Biochemist: The target is an ANR family transcriptional regulator from Pasteurellaceae: MKQKLKDQVKFDRFKHFSEEAASLERKGDYKNASNAWSDASRNATNEINKKWCNNRADFCDRVAKKPF

The starting binder is an antibody Fv: VH: QVQLQQSGPRLVRPSQTLSLTCAISGDSISASGQTWSWIRQSPSRGLEWLGKTYYQTSWINYYAVSVKSRITVNPDTSRNQFTLQLNSVTPEDTALYYCARPLSDTLANDVLGYWGQGTLVTVSS VL: QSALTQPASVSGSPGQSITISCTGTSSDVGPLVFVSWYQQHPDKAPKVLLYDVSKRPSGVSSRFSGSKSGNTASLTISGLQAEDQADYHCSSYPGVPKTVFGGGTKLTVL

A model of the two together, with the target as the first chain:
């Protein structure tokens, strides 16, 4: 689908998932934060953001499996 | 071309374990962040998401609350497949079972674009 | 329960437009921004028609359109054709990582 050609794109999935992931991480919900960071990574438009989201997802997954 | 091919028994007795396999072609089960789901469909409950697995630094599982105590989703990287195991089944688990993965690499895990052919599993004495 | 509510059935004649509703509740229902629609013909797996309320995947006809207002998302099918006769399911993504589905709507083309 070429949604961008119609200039009707109103929803930024990357922004949505990255903000949700950060919120979940701040609340200590690391399992759900890891999933949200993975969703953000899938929607990243550049490699820097993609790598950053992957690193956060990995961190959150490790904490979820070995809580403090 | 991504294809999901299901296999497994179609009749299971109450109290036993339902086991289904989803073989993947045209994609790798261990693709980073790619999600592999099981869904079932029955006349009384419609479509019902059961659970998923995906790989990050290790395999991660999420299960629906309704089946969480009985379900396991296992990846098998050597065979490029994943399985559903549902323990202690009752006739209420009779349903058409599907495996699925997301539509594209850029969508969240919520938009299921590739589905297996479905396996009708009957739970009865 | 936080099920998505759809009418059990709708009908229309070839060439007409029809709308199928999907109404969420306030409990476990995620934001309607993640509403997707699936078409399912008999004995076939569901196929994605729309995601994110109104976006069409490649290969889906522009006869299928989506919208939302309040807690209700709508699928509109214009120029009904015989092959549109199928079951239609809405879904939402109310909390990471789960997906919930509506009960489905059977569309009959008369």
């Amino acid at each position: 689908m070429k949604q961008k050609l119609k200039d009707q794109v109103k929803f930024d999935r990357f922004k949505h998932f990255s903000e949700e992931a950060a919120s979940l991480e701040r609340k200590g919900d690391y399992k759900n934060a890891s999933n949200a960071w993975s969703d953000a990574s899938r929607n990243a438009t550049n490699e820097i953001n993609k790598k950053w989201c992957n690193n956060r997802a990995d961190f959150c997954d490790r904490v979820a499996k070995k809580p403090f | 071309q991504v294809q999901l091919q299901q296999s497994g028994p179609r009749l299971v007795r109450p109290s036993q374990t339902l086991s289904l396999t989803c073989a993947i072609s045209g994609d790798s089960i261990s693709a980073s962040g790619q999600t592999w789901s099981w869904i079932r469909q029955s006349p009384s409950r419609g479509l019902e998401w059961l659970g998923k697995t995906y790989y990050q630094t290790s395999w991660i599982n999420y299960y629906a609350v309704s089946v969480k105590s009985r379900i396991t989703v296992n990846p098998d990287t050597s065979r490029n497949q994943f399985t559903l195991q549902l323990n202690s089944v009752t006739p209420e688990d009779t349903a058409l079972y599907y495996c699925a993965r997301p539509l594209s690499d850029t969508l969240a895990n919520d938009v299921l674009g590739y589905w297996g052919q479905g396996t009708l599993v009957t739970v009865s004495s | 329960q936080s099920a998505l509510t759809q009418p059990a059935s709708v009908s229309g004649s070839p060439g007409q437009s029809i709308t199928i509703s999907c109404t969420g509740t306030s409990s476990d229902v995620g934001p309607l921004v993640f509403v997707s629609w699936y078409q399912q013909h008999p004995d076939k797996a569901p196929k994605v028609l729309l995601y994110d309320v109104s976006k069409r995947p490649s290969g889906v006809s522009s006869r299928f359109s989506g919208s939302k207002s309040g807690n209700t998302a709508s699928l509109t099918i214009s120029g009904l054709q015989a092959e549109d006769q199928a079951d239609y399911h809405c879904s939402s993504y109310p909390g990471v990582p789960k997906t919930v589905f509506g009960g489905g709507t059977k569309l009959t083309v008369l």

How does it sit?

Structural biologist: It lies across the target's helices. Numbering is sequential along each chain, with H: and L: marking heavy and light residues and no prefix for the target. CDR-H2 hydrogen-bonds to N35, D58, D61 and K65, CDR-H3 reaches D39 and R42, and the light chain covers R13, F17 and E20. All structures and binding effects here are predictions, not experimental measurements.

Biochemist: What happens with H:D110T, L:R56Q and L:P57N?

Structural biologist: H:D110 forms a salt bridge with R13, while the other two have no steady target contact. The mutant ranks worse and has no reliable pose. Losing the negative charge beside R13 is a plausible cause, though it isn't isolated.

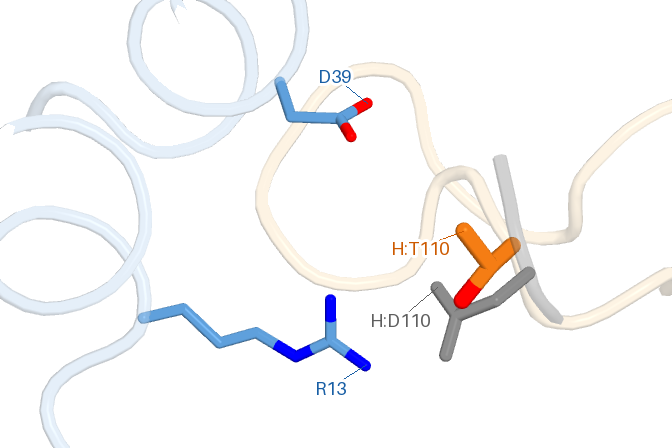
H:D110T overlaid on the earlier pose near R13 and D39, with the old side chain gray, the new orange and target residues blue. Throughout, dashed lines are the polar contacts of just the one model drawn; the discussion ignores those that don't recur across predictions.

Biochemist: And H:I60Y, H:D105N and L:V96I?

Structural biologist: H:I60 rests against D61, H:D105 grazes R42, and L:V96 sits against E20 and N35. The calculation disfavors this mutant and cannot place it confidently. The larger tyrosine or isoleucine may crowd the interface.

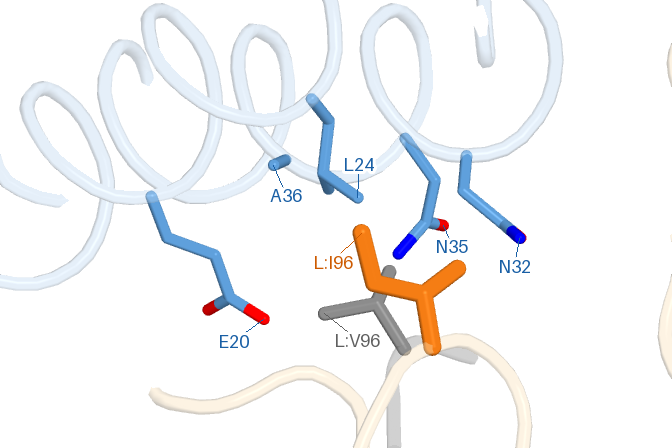
L:V96I overlaid on the earlier pose near E20, N32, N35 and A36.

Biochemist: What about H:S32E alone?

Structural biologist: H:S32, in CDR-H1, has no steady partner on the target. The mutant ranks worse, with an uncertain pose, and the contacts don't explain why.

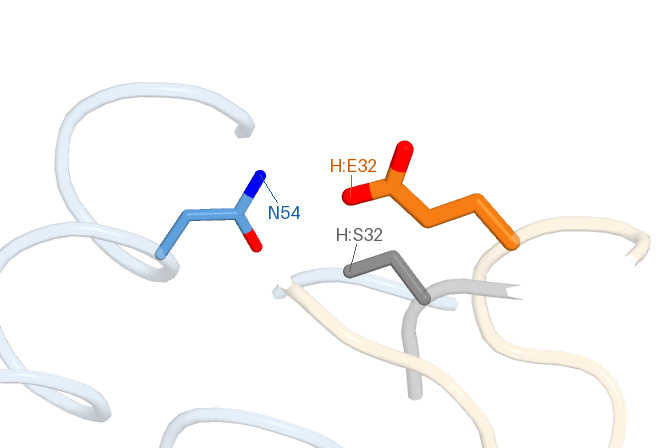
H:S32E with the target's N54.

Biochemist: How do H:T57A, H:S58T and H:D110K fare?

Structural biologist: H:T57 touches D58 and hydrogen-bonds to D61, H:S58 bonds to D61 and K65, and H:D110 pairs with R13. This is expected to be a weaker binder. No dependable pose emerges, but alanine removes a bonding hydroxyl and lysine could repel R13.

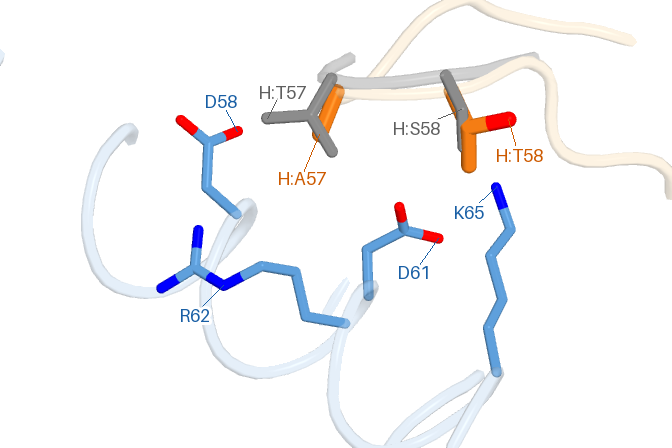
H:T57A and H:S58T overlaid on the earlier pose near D58, D61 and K65.

Biochemist: And H:Q56Y with L:R56F?

Structural biologist: H:Q56 hydrogen-bonds to S38 and D58 and lies against A57, while L:R56 makes no lasting contact. The pair ranks worse and its placement is unclear. A bulky ring may be unable to reproduce the amide's bonds.

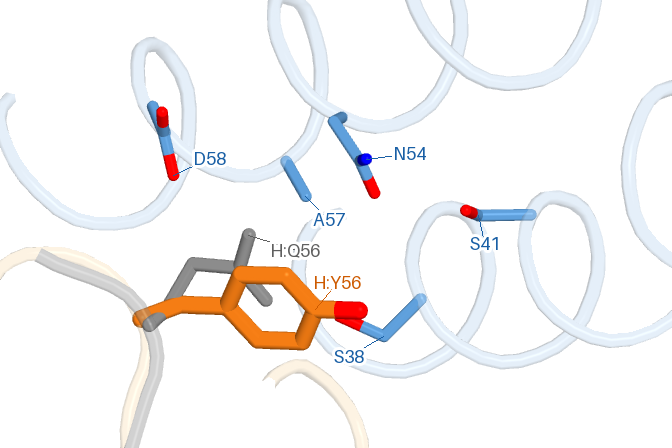
H:Q56Y overlaid on the earlier pose near S38, A57 and D58.

Biochemist: What do L:F34V and L:R56K do?

Structural biologist: L:F34, in CDR-L1, nestles against F11, R13, H16 and F17, whereas L:R56 has no regular partner. The mutant is disfavored, without a trustworthy pose. Valine is probably too small to cover that largely aromatic patch.

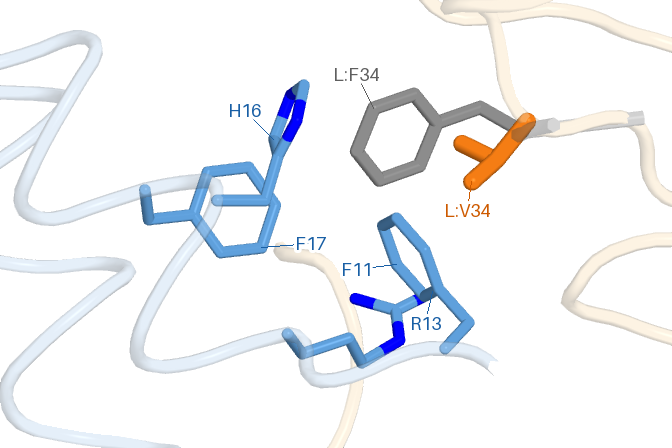
L:F34V overlaid on the earlier pose near F11, R13, H16 and F17.

Biochemist: How about H:L103G with L:K55L?

Structural biologist: H:L103, in CDR-H3, has no steady target contact, and L:K55, in CDR-L2, only brushes F11. The mutant ranks better than the start and becomes the running best. H:G103 grazes R42, L:L55 makes no lasting contact, and H:Y54 gains packing against S34. Glycine might let the loop settle differently, but neither mutation can be credited alone.

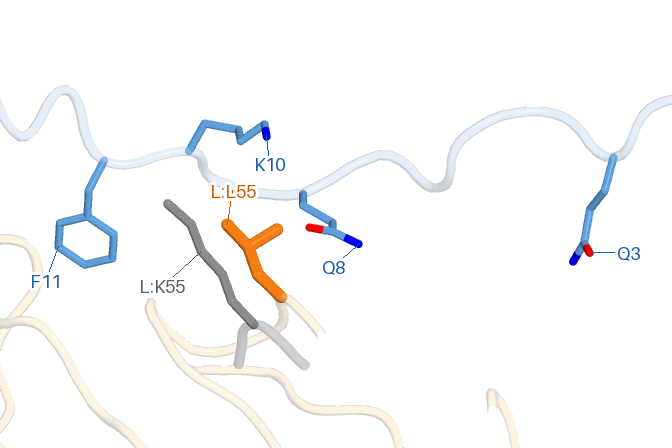
L:K55L with the target's Q3, Q8, K10 and F11.

Biochemist: On that background, what of H:Y54S, H:T57K and L:V96H?

Structural biologist: H:Y54 now hydrogen-bonds to S34 and touches N35 and S38, and H:T57 bonds to D61. L:V96, in CDR-L3, fits among E20, N32, N35 and A36. The mutant ranks far worse and cannot be placed reliably, perhaps because three contact points are disturbed together.

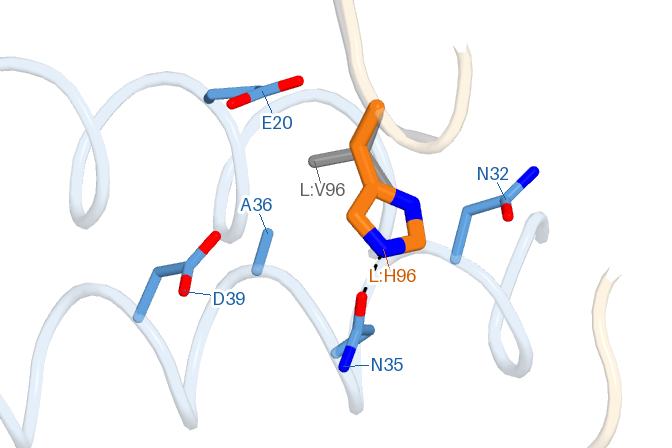
L:V96H with E20, N32, N35 and A36.

Biochemist: And H:I60N by itself?

Structural biologist: H:I60 lies against K31 and D61. This mutant is favored by the calculation and becomes the running best. Asparagine keeps the K31 contact and hydrogen-bonds to D61 and K65, while H:S58 regains its bond to K65. An amide both donates and accepts hydrogen bonds, which likely suits these oppositely charged neighbors.

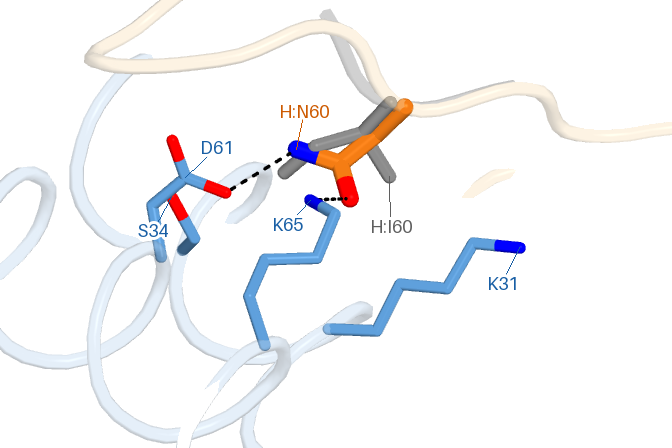
H:I60N with K31, D61 and K65.

Biochemist: What does L:V96L do?

Structural biologist: Besides fitting among E20, N32, N35 and A36, L:V96 bonds to E20 through its backbone. A weaker binder is expected. Leucine keeps only the N32 contact, and the bonds from H:Y54 to S34 and H:G33 to S38 disappear. The longer side chain seems to fit poorly and shift the heavy chain too.

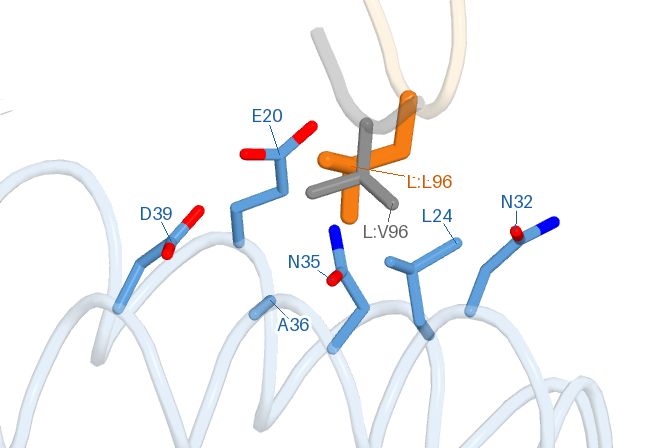
L:V96L with E20, N32, N35 and A36.

Biochemist: And H:N60Y, H:T106D and L:F34W together?

Structural biologist: H:N60 bonds to D61 and K65, H:T106 has no steady contact at this stage, and L:F34 leans on R13 and H16. The calculation strongly disfavors the combination. Tyrosine bonds to D61 but not K65, aspartate skims K6, and tryptophan adds V9 and D12. Meanwhile H:Q56 and H:T57 lose their packing against D58, and H:Q56 loses a bond to N54. The larger rings may gain contacts at the cost of unseating CDR-H2.

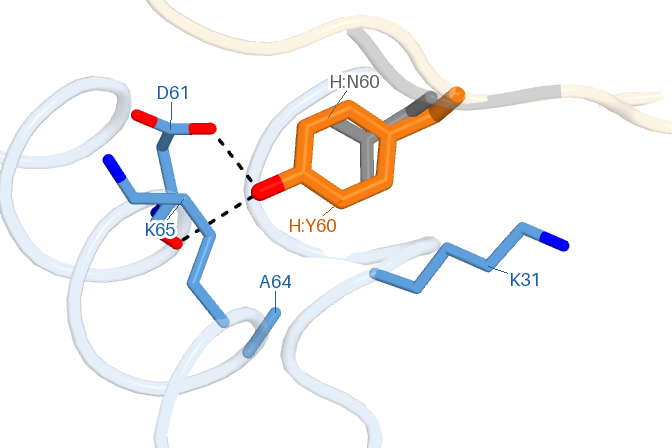
H:N60Y with K31, D61, A64 and K65.

Biochemist: What about H:T57K, H:T106D and L:L32H?

Structural biologist: H:T57 touches D58 and R62 and bonds to D61, H:T106 lacks a regular partner, and L:L32 brushes H16. The mutant ranks about the same, so the running best stands. Lysine keeps only D58, aspartate grazes K6, and histidine still brushes H16. Gains elsewhere, including L:F34 against F17 and an H:Q56 bond to S38, may offset losses such as the H:Y54 bonds to S34.

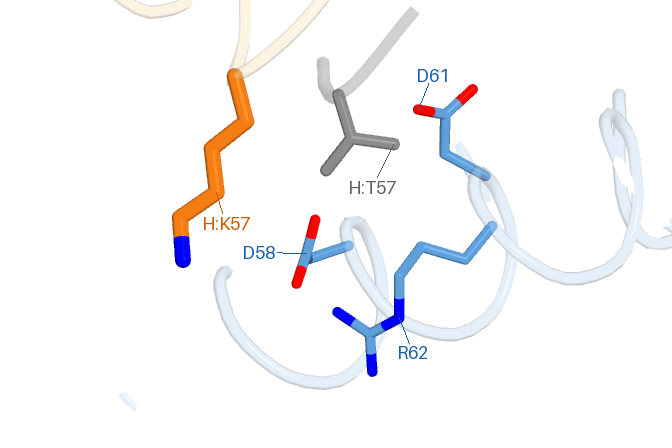
H:T57K with D58, D61 and R62.

Biochemist: How does L:V96P fare?

Structural biologist: Valine supplies that backbone bond to E20 and the packing around it. The mutant ranks worse. Proline retains only N35 and A36, and H:Y54 loses some of its hold on S34. Proline has no backbone NH to donate, which could explain the missing E20 bond.

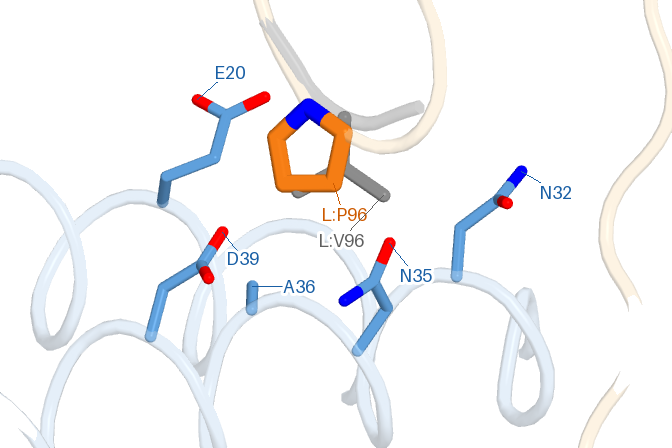
L:V96P with E20, N32, N35 and A36.

Biochemist: And H:S32E, H:Y54R and H:N60I?

Structural biologist: H:S32 skims N54, H:Y54 bonds to S34 and lies against N35 and S38, and H:N60 bonds to D61 and K65. This is expected to be a stronger binder and becomes the running best. Glutamate still only skims N54, arginine keeps the S34 bonds without the ring's packing, and isoleucine again rests against K31 and D61. The H:G33 bond to S38 is lost.

These contacts don't explain the gain. On earlier backgrounds, H:E32 ranks below serine and H:I60 below asparagine, which hints at the arginine or a combined effect, but no mutant isolates H:Y54R.

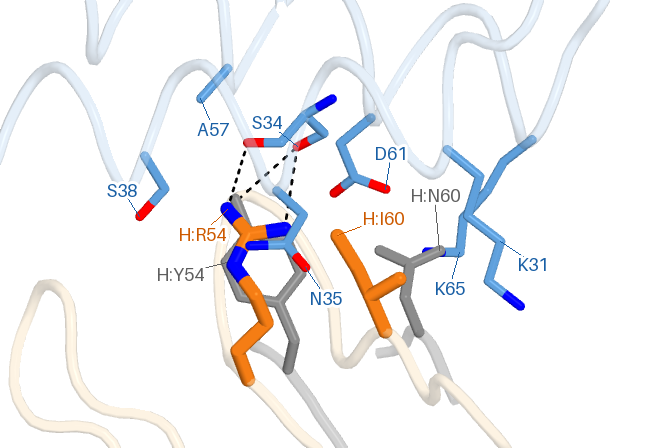
H:Y54R and H:N60I with K31, S34, N35, D61 and K65.

Biochemist: What happens with H:R54G, H:S58D and L:Y93L?

Structural biologist: H:R54 bonds to S34, and H:S58 to D61 and K65. L:Y93 lies against F17 and bonds to D39. The mutant ranks far worse, with no credible pose. Glycine and leucine remove bonding groups and aspartate may repel D61, so any of them could contribute.

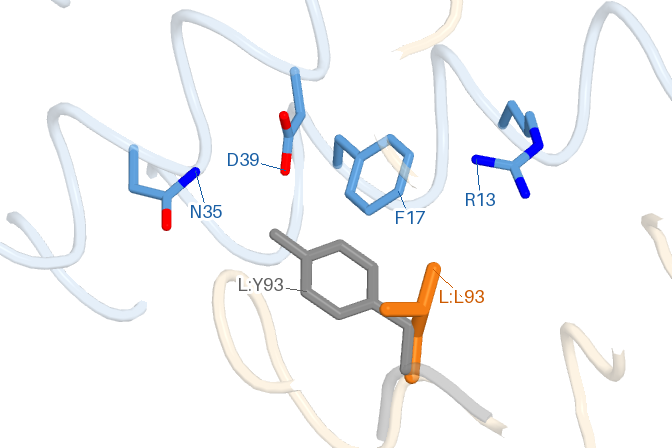
L:Y93L overlaid on the earlier pose near R13, F17, N35 and D39.

Biochemist: Which design ranks best overall?

Structural biologist: The one carrying H:S32E, H:Y54R, H:L103G and L:K55L, with H:I60 restored. It ranks far better than the start, and its interface is confidently predicted: VH: QVQLQQSGPRLVRPSQTLSLTCAISGDSISAEGQTWSWIRQSPSRGLEWLGKTRYQTSWINYYAVSVKSRITVNPDTSRNQFTLQLNSVTPEDTALYYCARPGSDTLANDVLGYWGQGTLVTVSS VL: QSALTQPASVSGSPGQSITISCTGTSSDVGPLVFVSWYQQHPDKAPKVLLYDVSLRPSGVSSRFSGSKSGNTASLTISGLQAEDQADYHCSSYPGVPKTVFGGGTKLTVL

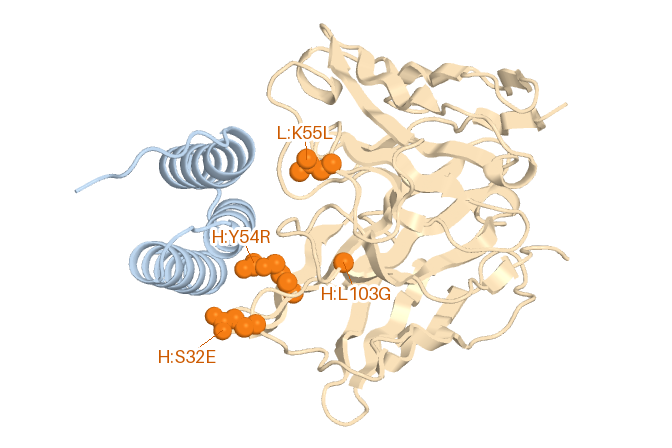
The final complex, with the target pale blue, the binder pale orange and side chains that differ from the start as orange spheres.

Biochemist: So what does this target want from a binder?

Structural biologist: The predictions favor a hydrogen-bonding CDR-H2, with H:K52 at N35, H:R54 at S34, the H:Q56 amide at N54 and D58, and the small hydroxyl residues H:T57 and H:S58 at D61. Beside them, H:I60 and framework H:Y62 cover K31, although asparagine is favored over H:I60 when compared directly. They also favor the acids H:D110 and L:D52 at R13, the H:N109 amide at D39 and R42, aromatic L:F34 and L:Y93 against F17, and compact L:V96 with its backbone bond to E20.

The clearest things to avoid are leucine or proline in place of L:V96. On the less certain evidence of combined mutations, the predictions also disfavor tyrosine in place of H:Q56 or H:I60, resizing L:F34, stripping the bonding groups that face S34 and D39, and removing the H:D110 charge.